# Nanobody design against the Dialister HPt domain-containing protein

The target was an HPt domain-containing protein from Dialister: MNIEACYNKMGADYAEVKSRLPSDAFIKRFALKFLDDPTFALLEKSLAEENVDEAFRAAHTLKGITQNLGFSQLSPLSIEITEILRQGTMDGTDTLFPQLKEKYDMTVACIKEVDE

Starting nanobody, numbered sequentially along the chain: QVQLQESGGGLVQAGSSLRLACAATGSVSSIFGMGWYRQAPGKQRGMVAIIFSDGYTEYADSVKGRFTISRDNAKNTVYLQMNSLKPEDTATYYCHAFRLTMGYDDSGPYNYWGQGTQVTVSS

Here is the predicted structure of the unmutated complex.
């Protein structure tokens, strides 16, 4: 499927993303690069190790990436977990992270269907 | 911040070649892609060629086989080699760079544009 169809399938607003990013080709390449981005895995690892500082840095990076790409199902959860970790605590992350992972897995699955 | 400096435009005859260069300075380590767009009078600005940080390239159909984008990482410079130029290639050519955010409260601009360089191809 093309990149616009991918955004529609994931429940995102492609027209909004197109207004900020320079072309379909750029958006497609940026979205495909997300498949290789290590940030989500780093967040997962950091939470499992209870390393709040590393988890905060990973969550904050993920927030920036998902906001730039317009992954509107994923970015609100990344924002929420970032704010918990910013306060130096993991309280509530056991509930939020599975929800974030579900949306992350859905987002990745949609992007994998994009024609290269 | 990223600054883009373009060079290499001019007036040439159809069938000739030109090479455009765009040097990037400033916060260049976060550049995700660089490329060239063009705009003729009365037309919308359109993509010509993009080169990404991993070396992947993409071209507009109208320039495939005639134009080649390349990058010199040591100089943070991209080049557009334009061969077999046609009058239809007449436009202002703009260098473009897209900076990938690193996530740390980075609210800086994502898109950077050069001032443009005129390419005119006479028949």
């Amino acid at each position: 499927m093309n990149i616009e169809a991918c955004y529609n399938k994931m429940g995102a607003d492609y027209a909004e993303v197109k207004s900020r990013l320079p072309s379909d080709a750029f958006i497609k390449r940026f979205a495909l690069k997300f498949l290789d981005d290590p940030t989500f895995a780093l967040l997962e690892k950091s939470l499992a190790e209870e390393n709040v500082d590393e988890a905060f840095r990973a969550a904050h990076t993920l927030k920036g990436i998902t906001q730039n790409l317009g992954f509107s199902q994923l970015s609100p959860l990344s924002i929420e977990i970032t704010e918990i970790l910013r306060q130096g605590t993991m309280d509530g992350t056991d509930t939020l992270f599975p929800q974030l992972k579900e949306k992350y897995d859905m987002t990745v699955a949609c992007i994998k269907e994009v024609d290269e | 911040q990223v600054q883009l400096q373009e060079s290499g435009g001019g007036l040439v005859q159809a069938g000739s070649s030109l090479r455009l260069a765009c040097a990037a300075t400033g916060s260049v380590s976060s550049i995700f892609g660089m490329g060239w767009y063009r705009q003729a009078p009365g037309k919308q600005r359109g993509m010509v060629a993009i080169i990404f940080s991993d070396g992947y390239t993409e071209y507009a159909d109208s320039v495939k086989g005639r134009f080649t984008i390349s990058r010199d990482n040591a100089k943070n410079t991209v080049y557009l080699q334009m061969n077999s130029l046609k009058p239809e290639d007449t436009a202002t050519y703009y260098c473009h760079a897209f900076r990938l955010t690193m996530g740390y409260d980075d609210s800086g601009p994502y898109n950077y544009w050069g001032q443009g360089t005129q390419v005119t191809v006479s028949s």

All structures and binding effects described here were inferred by computation, and none was measured.

## CDR2 and the outer parts of CDR3

The first variant put glutamate in place of Phe52, a CDR2 residue that lay against the target's Phe26 and Arg29. It ranked worse than the starting design and could not be placed reliably on the target. Although glutamate could in principle pair with arginine, losing the ring beside target Phe26 probably mattered more.

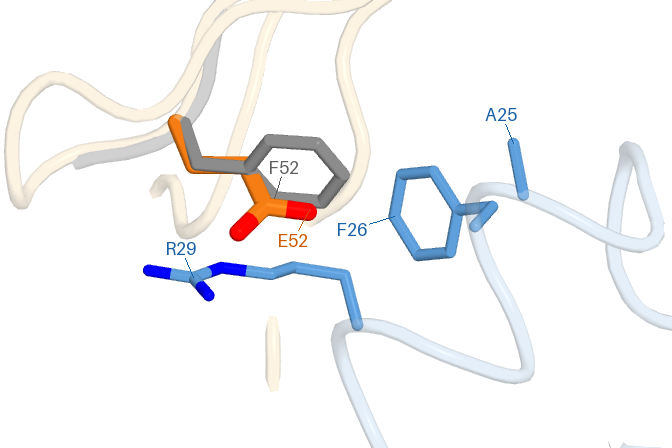
Glutamate in place of Phe52, overlaid on the earlier pose, with the old side chain gray, the new one orange, and target Ala25, Phe26 and Arg29 blue. The close-ups each come from a single predicted structure, whose polar contacts are dashed; the text counts only contacts that most of the models share.

Next came glycine in place of Asp54 in CDR2 and serine in place of Asn111 in CDR3. The aspartate had formed a salt bridge with target Arg29, and the asparagine a hydrogen bond to the backbone of target Arg20. Computed binding went down, and the binding mode became uncertain. Losing either polar link could have been responsible.

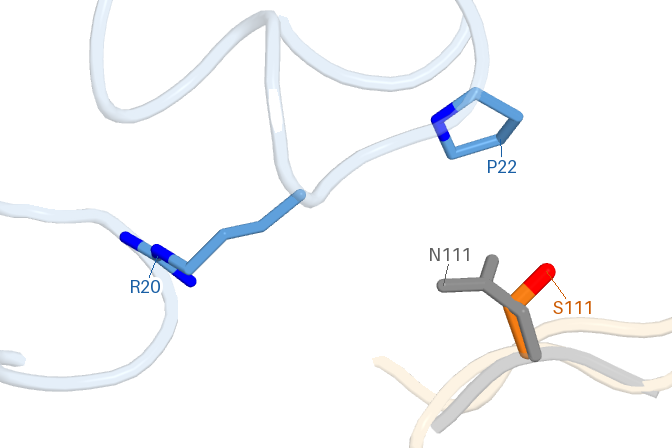
Serine in place of Asn111, overlaid on the earlier pose, near target Arg20 and Pro22.

Serine in place of Thr101 was paired with tyrosine in place of Asp105, both in CDR3. The threonine had only brushed target Ile65 and Asn68, and the aspartate target His60. The ranking was essentially unchanged. Ser101 grazed target Gly64 and Tyr105 grazed target Phe56, so both positions apparently stayed peripheral.

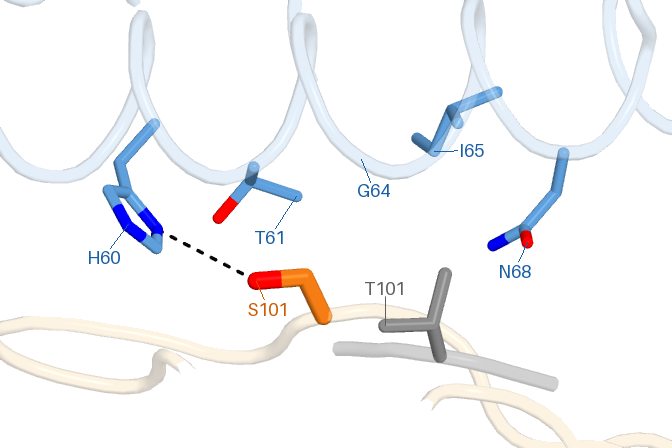
Serine in place of Thr101, with target His60, Thr61, Gly64, Ile65 and Asn68.

Asparagine in place of Glu58 altered a CDR2 residue that rested on target Ala25. The predicted effect was negative, and no dependable pose emerged. Glutamate's reach or charge may have been useful, but its modest contact with alanine did not explain the result.

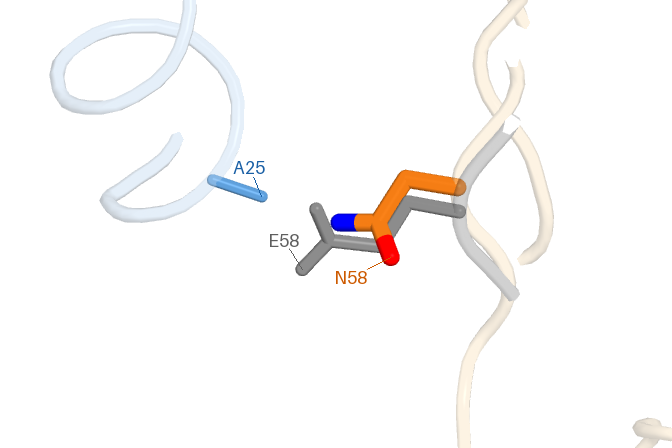
Asparagine in place of Glu58, beside target Ala25.

Another variant had isoleucine in place of Asp54 and phenylalanine in place of Asn111, the binder's links to target Arg29 and the Arg20 backbone. It underperformed in silico, with no well-defined complex. As in the earlier pair, neither new side chain suited the old polar role, though the two effects could not be separated.

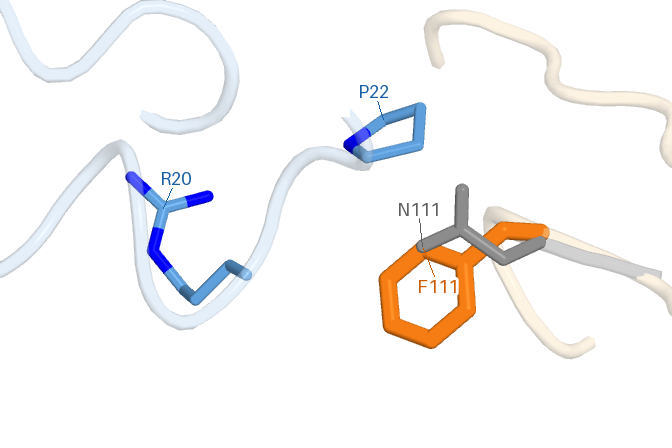
Phenylalanine in place of Asn111, overlaid on the earlier pose, near target Arg20 and Pro22.

Proline in place of Tyr104 came with phenylalanine in place of Tyr110. In CDR3, Tyr104 had leaned on target Arg57 and made a backbone hydrogen bond to target His60, while Tyr110 had touched and hydrogen-bonded to target Asn68. Computed binding held about level. Pro104 met target Phe56 and Arg57, Phe110 met target Gly64 and Asn68, and the binder's Thr101 settled against target Thr61. The added packing may have offset the lost hydrogen bonds. The starting design remained the current lead.

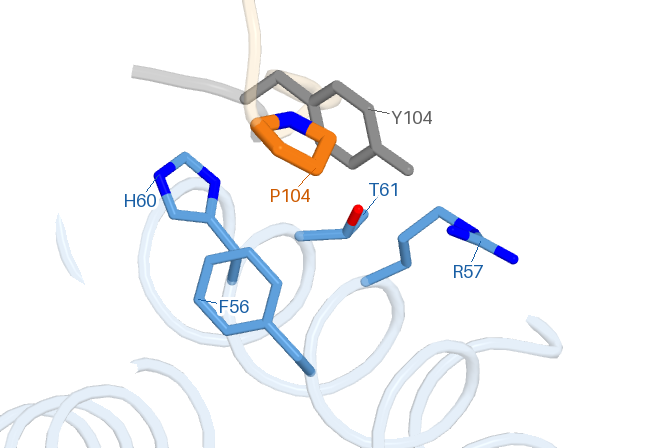
Proline in place of Tyr104, with target Phe56, Arg57, His60 and Thr61.

## CDR1 and the CDR3 face near target Phe30 and Asn68

Asparagine in place of Phe32 in CDR1 was combined with alanine in place of Pro109 in CDR3. The phenylalanine had spanned target Phe26, Arg29, Phe30 and Lys33, whereas the proline had no consistent contact. This variant outperformed the starting design in silico and became the current lead.

The nanobody shifted on the target. Asn32 touched only target Phe30, and Ala109 lightly met target Leu21 and Asn68. The binder's Phe98, Leu100 and Tyr104 gained contacts with target Pro22, Asn68 and Phe56, respectively, while its Tyr110 stopped resting on Asn68. A smaller CDR1 side chain, a less constrained CDR3, or both may have let the loop seat better.

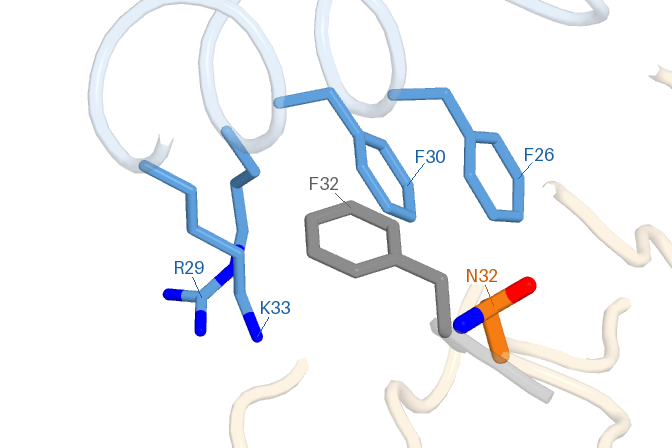
Asparagine in place of Phe32, with target Phe26, Arg29, Phe30 and Lys33.

Histidine in place of Leu100 changed a CDR3 side chain that sat against target Phe30 and Asn68. The variant ranked far worse than the current lead, and its placement was unreliable. A flat, polar ring was probably a poor substitute for leucine's nonpolar branches beside the target phenylalanine.

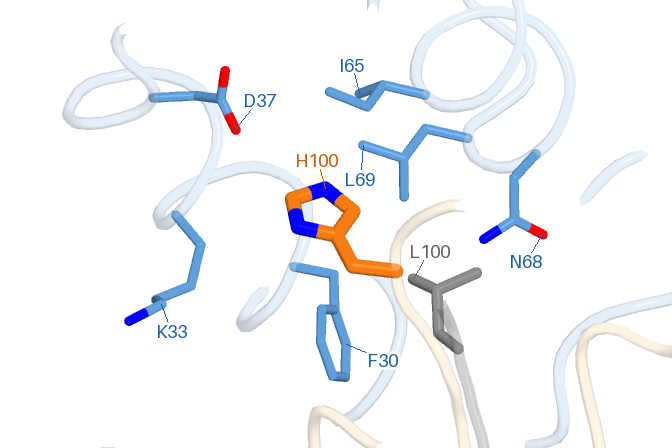
Histidine in place of Leu100, with target Phe30, Ile65, Asn68 and Leu69 among the residues drawn.

Two CDR3 replacements followed, asparagine in place of Ser107 and asparagine in place of Ala109. The serine had skimmed target Gly64 and Asn68, and the alanine target Leu21 and Asn68. The pair was expected to reduce affinity and left the pose unresolved. Larger side chains may have crowded the loop, although such faint contacts offered little evidence.

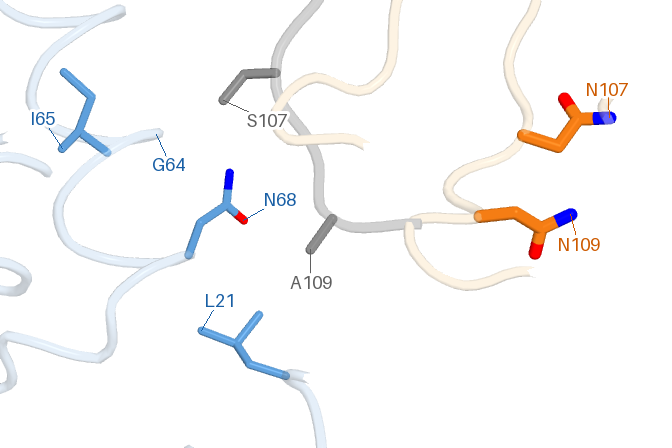
Asparagines in place of Ser107 and Ala109, overlaid on the earlier pose, near target Leu21, Gly64, Ile65 and Asn68.

Tyrosine in place of Phe98 added a hydroxyl to a CDR3 ring nestled among target Leu21, Pro22, Phe26 and Phe30. Computed binding fell, and no convincing complex was found. This nonpolar patch likely offered the hydroxyl neither room nor a hydrogen-bond partner.

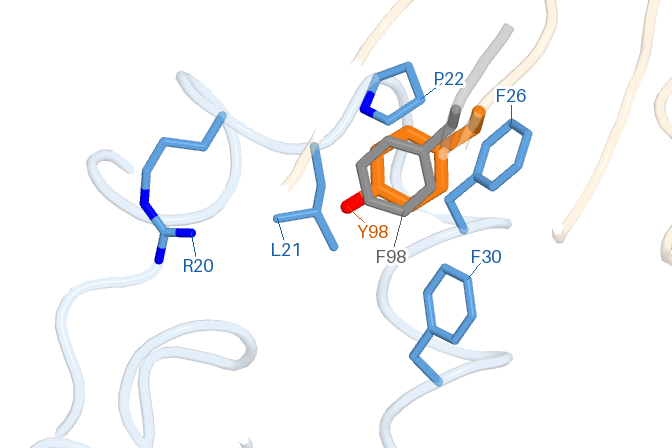
Tyrosine in place of Phe98, with target Arg20, Leu21, Pro22, Phe26 and Phe30.

Glycine in place of Thr101 removed a side chain that only just reached target Asn68. The predicted effect was neutral, and the replacement was not kept. The binder's Gly101 and Ser107 both made backbone hydrogen bonds to target Asn68, while its Phe98 lost touch with target Leu21. The threonine side chain seemed dispensable.

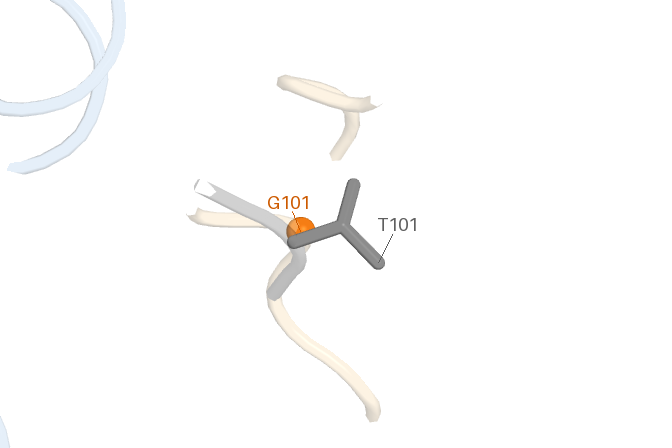
Glycine in place of Thr101, with no target residue near enough to be drawn.

Leucine in place of Asn32 was tried with phenylalanine in place of Tyr104. The asparagine had touched target Phe30, and the tyrosine had lain along target Phe56, Arg57 and His60, with a backbone hydrogen bond to the last. Computed binding dropped sharply, and the pose was in doubt. Since a variant with Pro104 had managed without the hydroxyl, renewed bulk at 32 was a plausible cause, but it was not isolated.

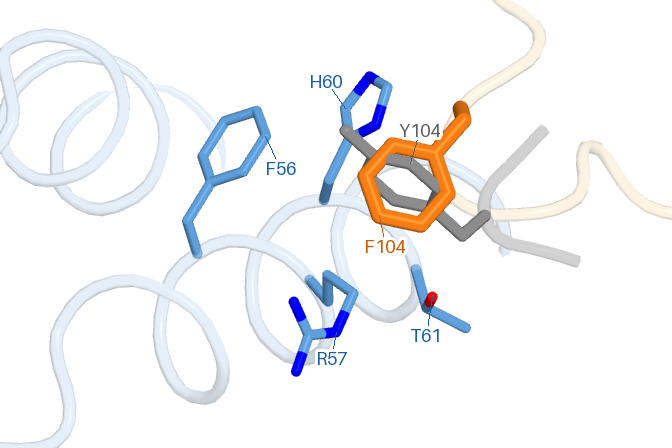
Phenylalanine in place of Tyr104, with target Phe56, Arg57, His60 and Thr61.

The next variant carried arginine in place of Phe98 and asparagine in place of Tyr104. These rings had covered the target's nonpolar patch around Phe26 and its Phe56, Arg57 and His60 surface, respectively. It underperformed badly in silico and yielded no trustworthy pose. A charge in the nonpolar patch was probably costly, in keeping with the Tyr98 result, and the smaller, polar Asn104 may have added to the loss.

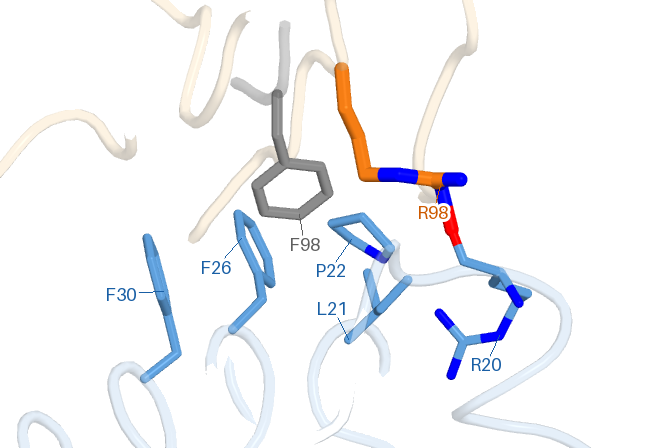
Arginine in place of Phe98, with target Arg20, Leu21, Pro22, Phe26 and Phe30.

## The loops facing target Ile65 and Phe26

Lysine in place of Met102 changed a CDR3 residue that lay on target Ile65. The variant ranked worse, even though the lysine kept that contact and added a salt bridge to target Asp37. The ion pair may not have repaid the cost of drawing a charge out of water beside a nonpolar surface.

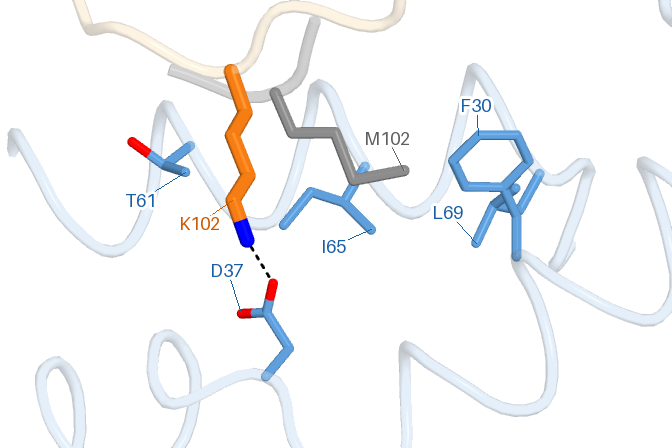
Lysine in place of Met102, with target Phe30, Asp37, Thr61, Ile65 and Leu69.

In CDR2, glutamine in place of Phe52 was joined by serine in place of Glu58. The old residues had touched target Phe26 and Arg29, and target Ala25, respectively. The predicted effect was strongly negative, with no settled binding mode. Single replacements at both positions had already ranked worse, so losing the ring and losing the long acidic side chain may each have contributed.

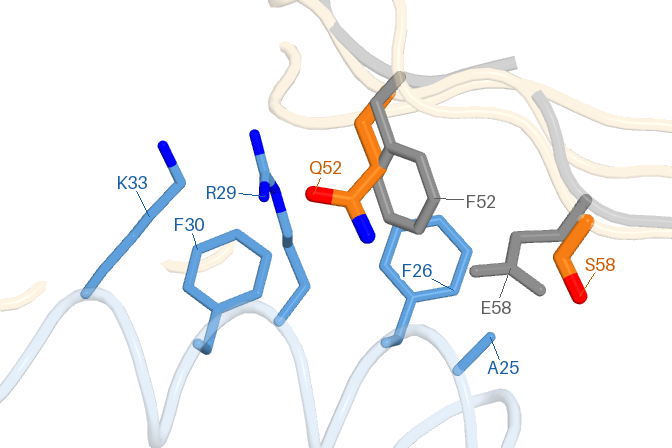
Glutamine in place of Phe52 and serine in place of Glu58, with target Ala25, Phe26, Arg29, Phe30 and Lys33.

Aspartate in place of Asn32 accompanied glycine in place of Leu100. Both old residues had contacted target Phe30, and the leucine also target Asn68. The pair was expected to reduce affinity, and the complex could not be modelled with confidence. Stripping nonpolar cover from target Phe30 or putting a charge near it could each account for this.

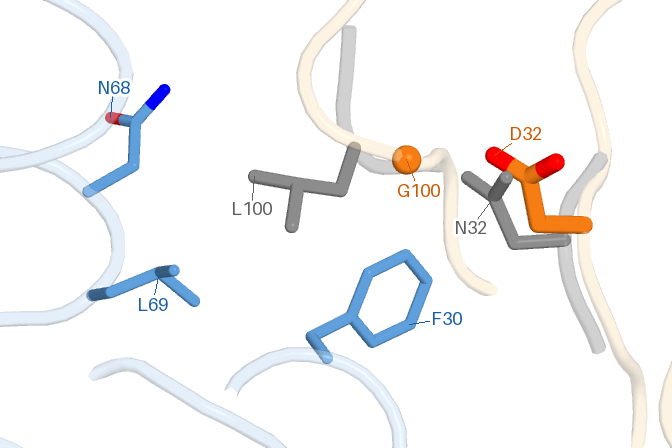
Glycine in place of Leu100 and aspartate in place of Asn32, overlaid on the earlier pose, near target Phe30, Asn68 and Leu69.

Serine in place of Thr101 was then combined with leucine in place of Met102. The threonine had grazed target Asn68, and the methionine had rested on target Ile65. Computed binding went up, making this the current lead. Ser101 remained marginal, while Leu102 reached both target Ile65 and Asn68. Earlier variants at 101 had changed little, which pointed to a snugger fit by leucine, though it was never tested alone.

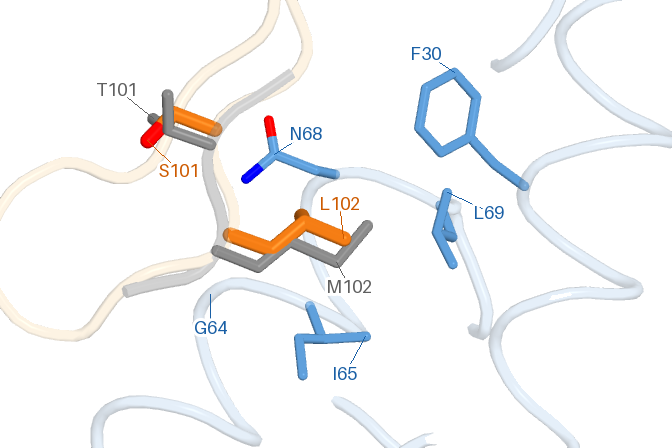
Leucine in place of Met102 and serine in place of Thr101, with target Phe30, Gly64, Ile65, Asn68 and Leu69.

Threonine in place of Ser107 was paired with proline in place of Ala109, restoring the starting residue there. In the current lead, Ser107 hydrogen-bonded to target Asn68, and Ala109 brushed target Arg20, Leu21 and Asn68. The variant ranked far worse. Pro109 pressed against target Leu21, but Thr107 had no lasting contact with the target. The lost hydrogen bond, a stiffer loop, or both may have been to blame.

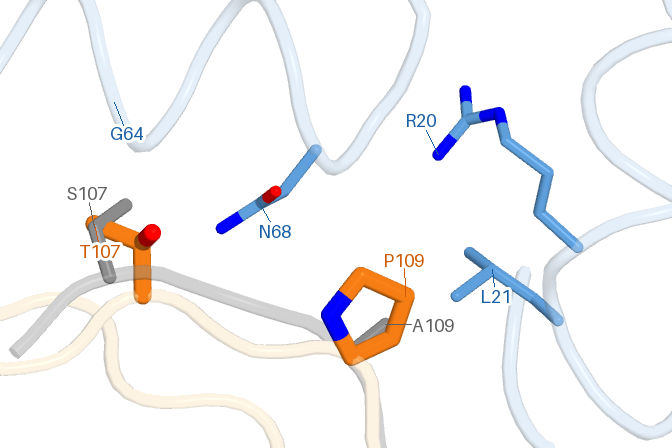
Proline in place of Ala109 and threonine in place of Ser107, with target Arg20, Leu21, Gly64 and Asn68.

Valine in place of Gly33 added a side chain in CDR1 where the binder had scarcely reached target Phe26. It outperformed the current lead in silico by a wide margin and was kept.

Val33 sat against target Phe26, and the binder's Asn32 moved from target Phe30 to Phe26, which its Ile50 no longer touched. In CDR2, Tyr56 gained a contact with target Ala25, and Glu58 traded that alanine for a hydrogen bond to target Ser23. Valine probably filled a gap beside the aromatic ring and may also have steadied CDR1.

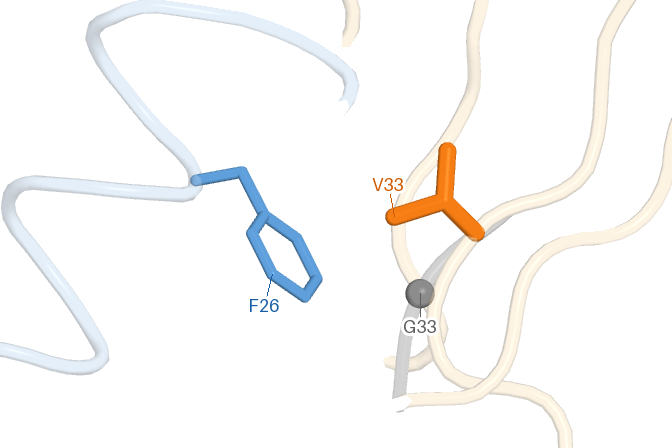
Valine in place of Gly33, beside target Phe26.

## The resulting interface

The best design carried Asn32, Val33, Ser101, Leu102 and Ala109. It ranked far better than the start, and its interface was predicted with confidence.

Final sequence: QVQLQESGGGLVQAGSSLRLACAATGSVSSINVMGWYRQAPGKQRGMVAIIFSDGYTEYADSVKGRFTISRDNAKNTVYLQMNSLKPEDTATYYCHAFRLSLGYDDSGAYNYWGQGTQVTVSS

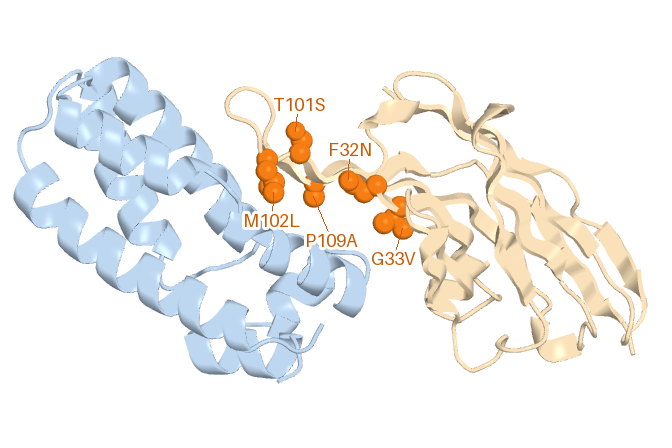
The whole final complex, with the target pale blue, the binder pale orange and side chains that differ from the start as orange spheres.

The predictions favored nonpolar cover for the target's Leu21, Pro22, Phe26, Phe30 and Ile65. On the binder, that meant valine at 33, phenylalanine at 52 and 98, and leucine at 100 and 102. Polar or charged replacements at 52, 98, 100 and 102 all ranked worse, even one that added a salt bridge.

Around this core, the models favored keeping the binder's Asp54 paired with target Arg29, Glu58 near target Ser23, and Ser107 bonded to target Asn68. Tyr104 covered target Phe56, Arg57 and His60, although a variant with proline there held level. On the evidence of paired replacements only, the predictions also leaned toward a neutral, polar asparagine at 32 and small residues at 107 and 109. Position 101 tolerated threonine, serine and glycine. Above all, the predictions favored filling space beside target Phe26 with a compact nonpolar side chain and keeping hydroxyls and charges out of that patch.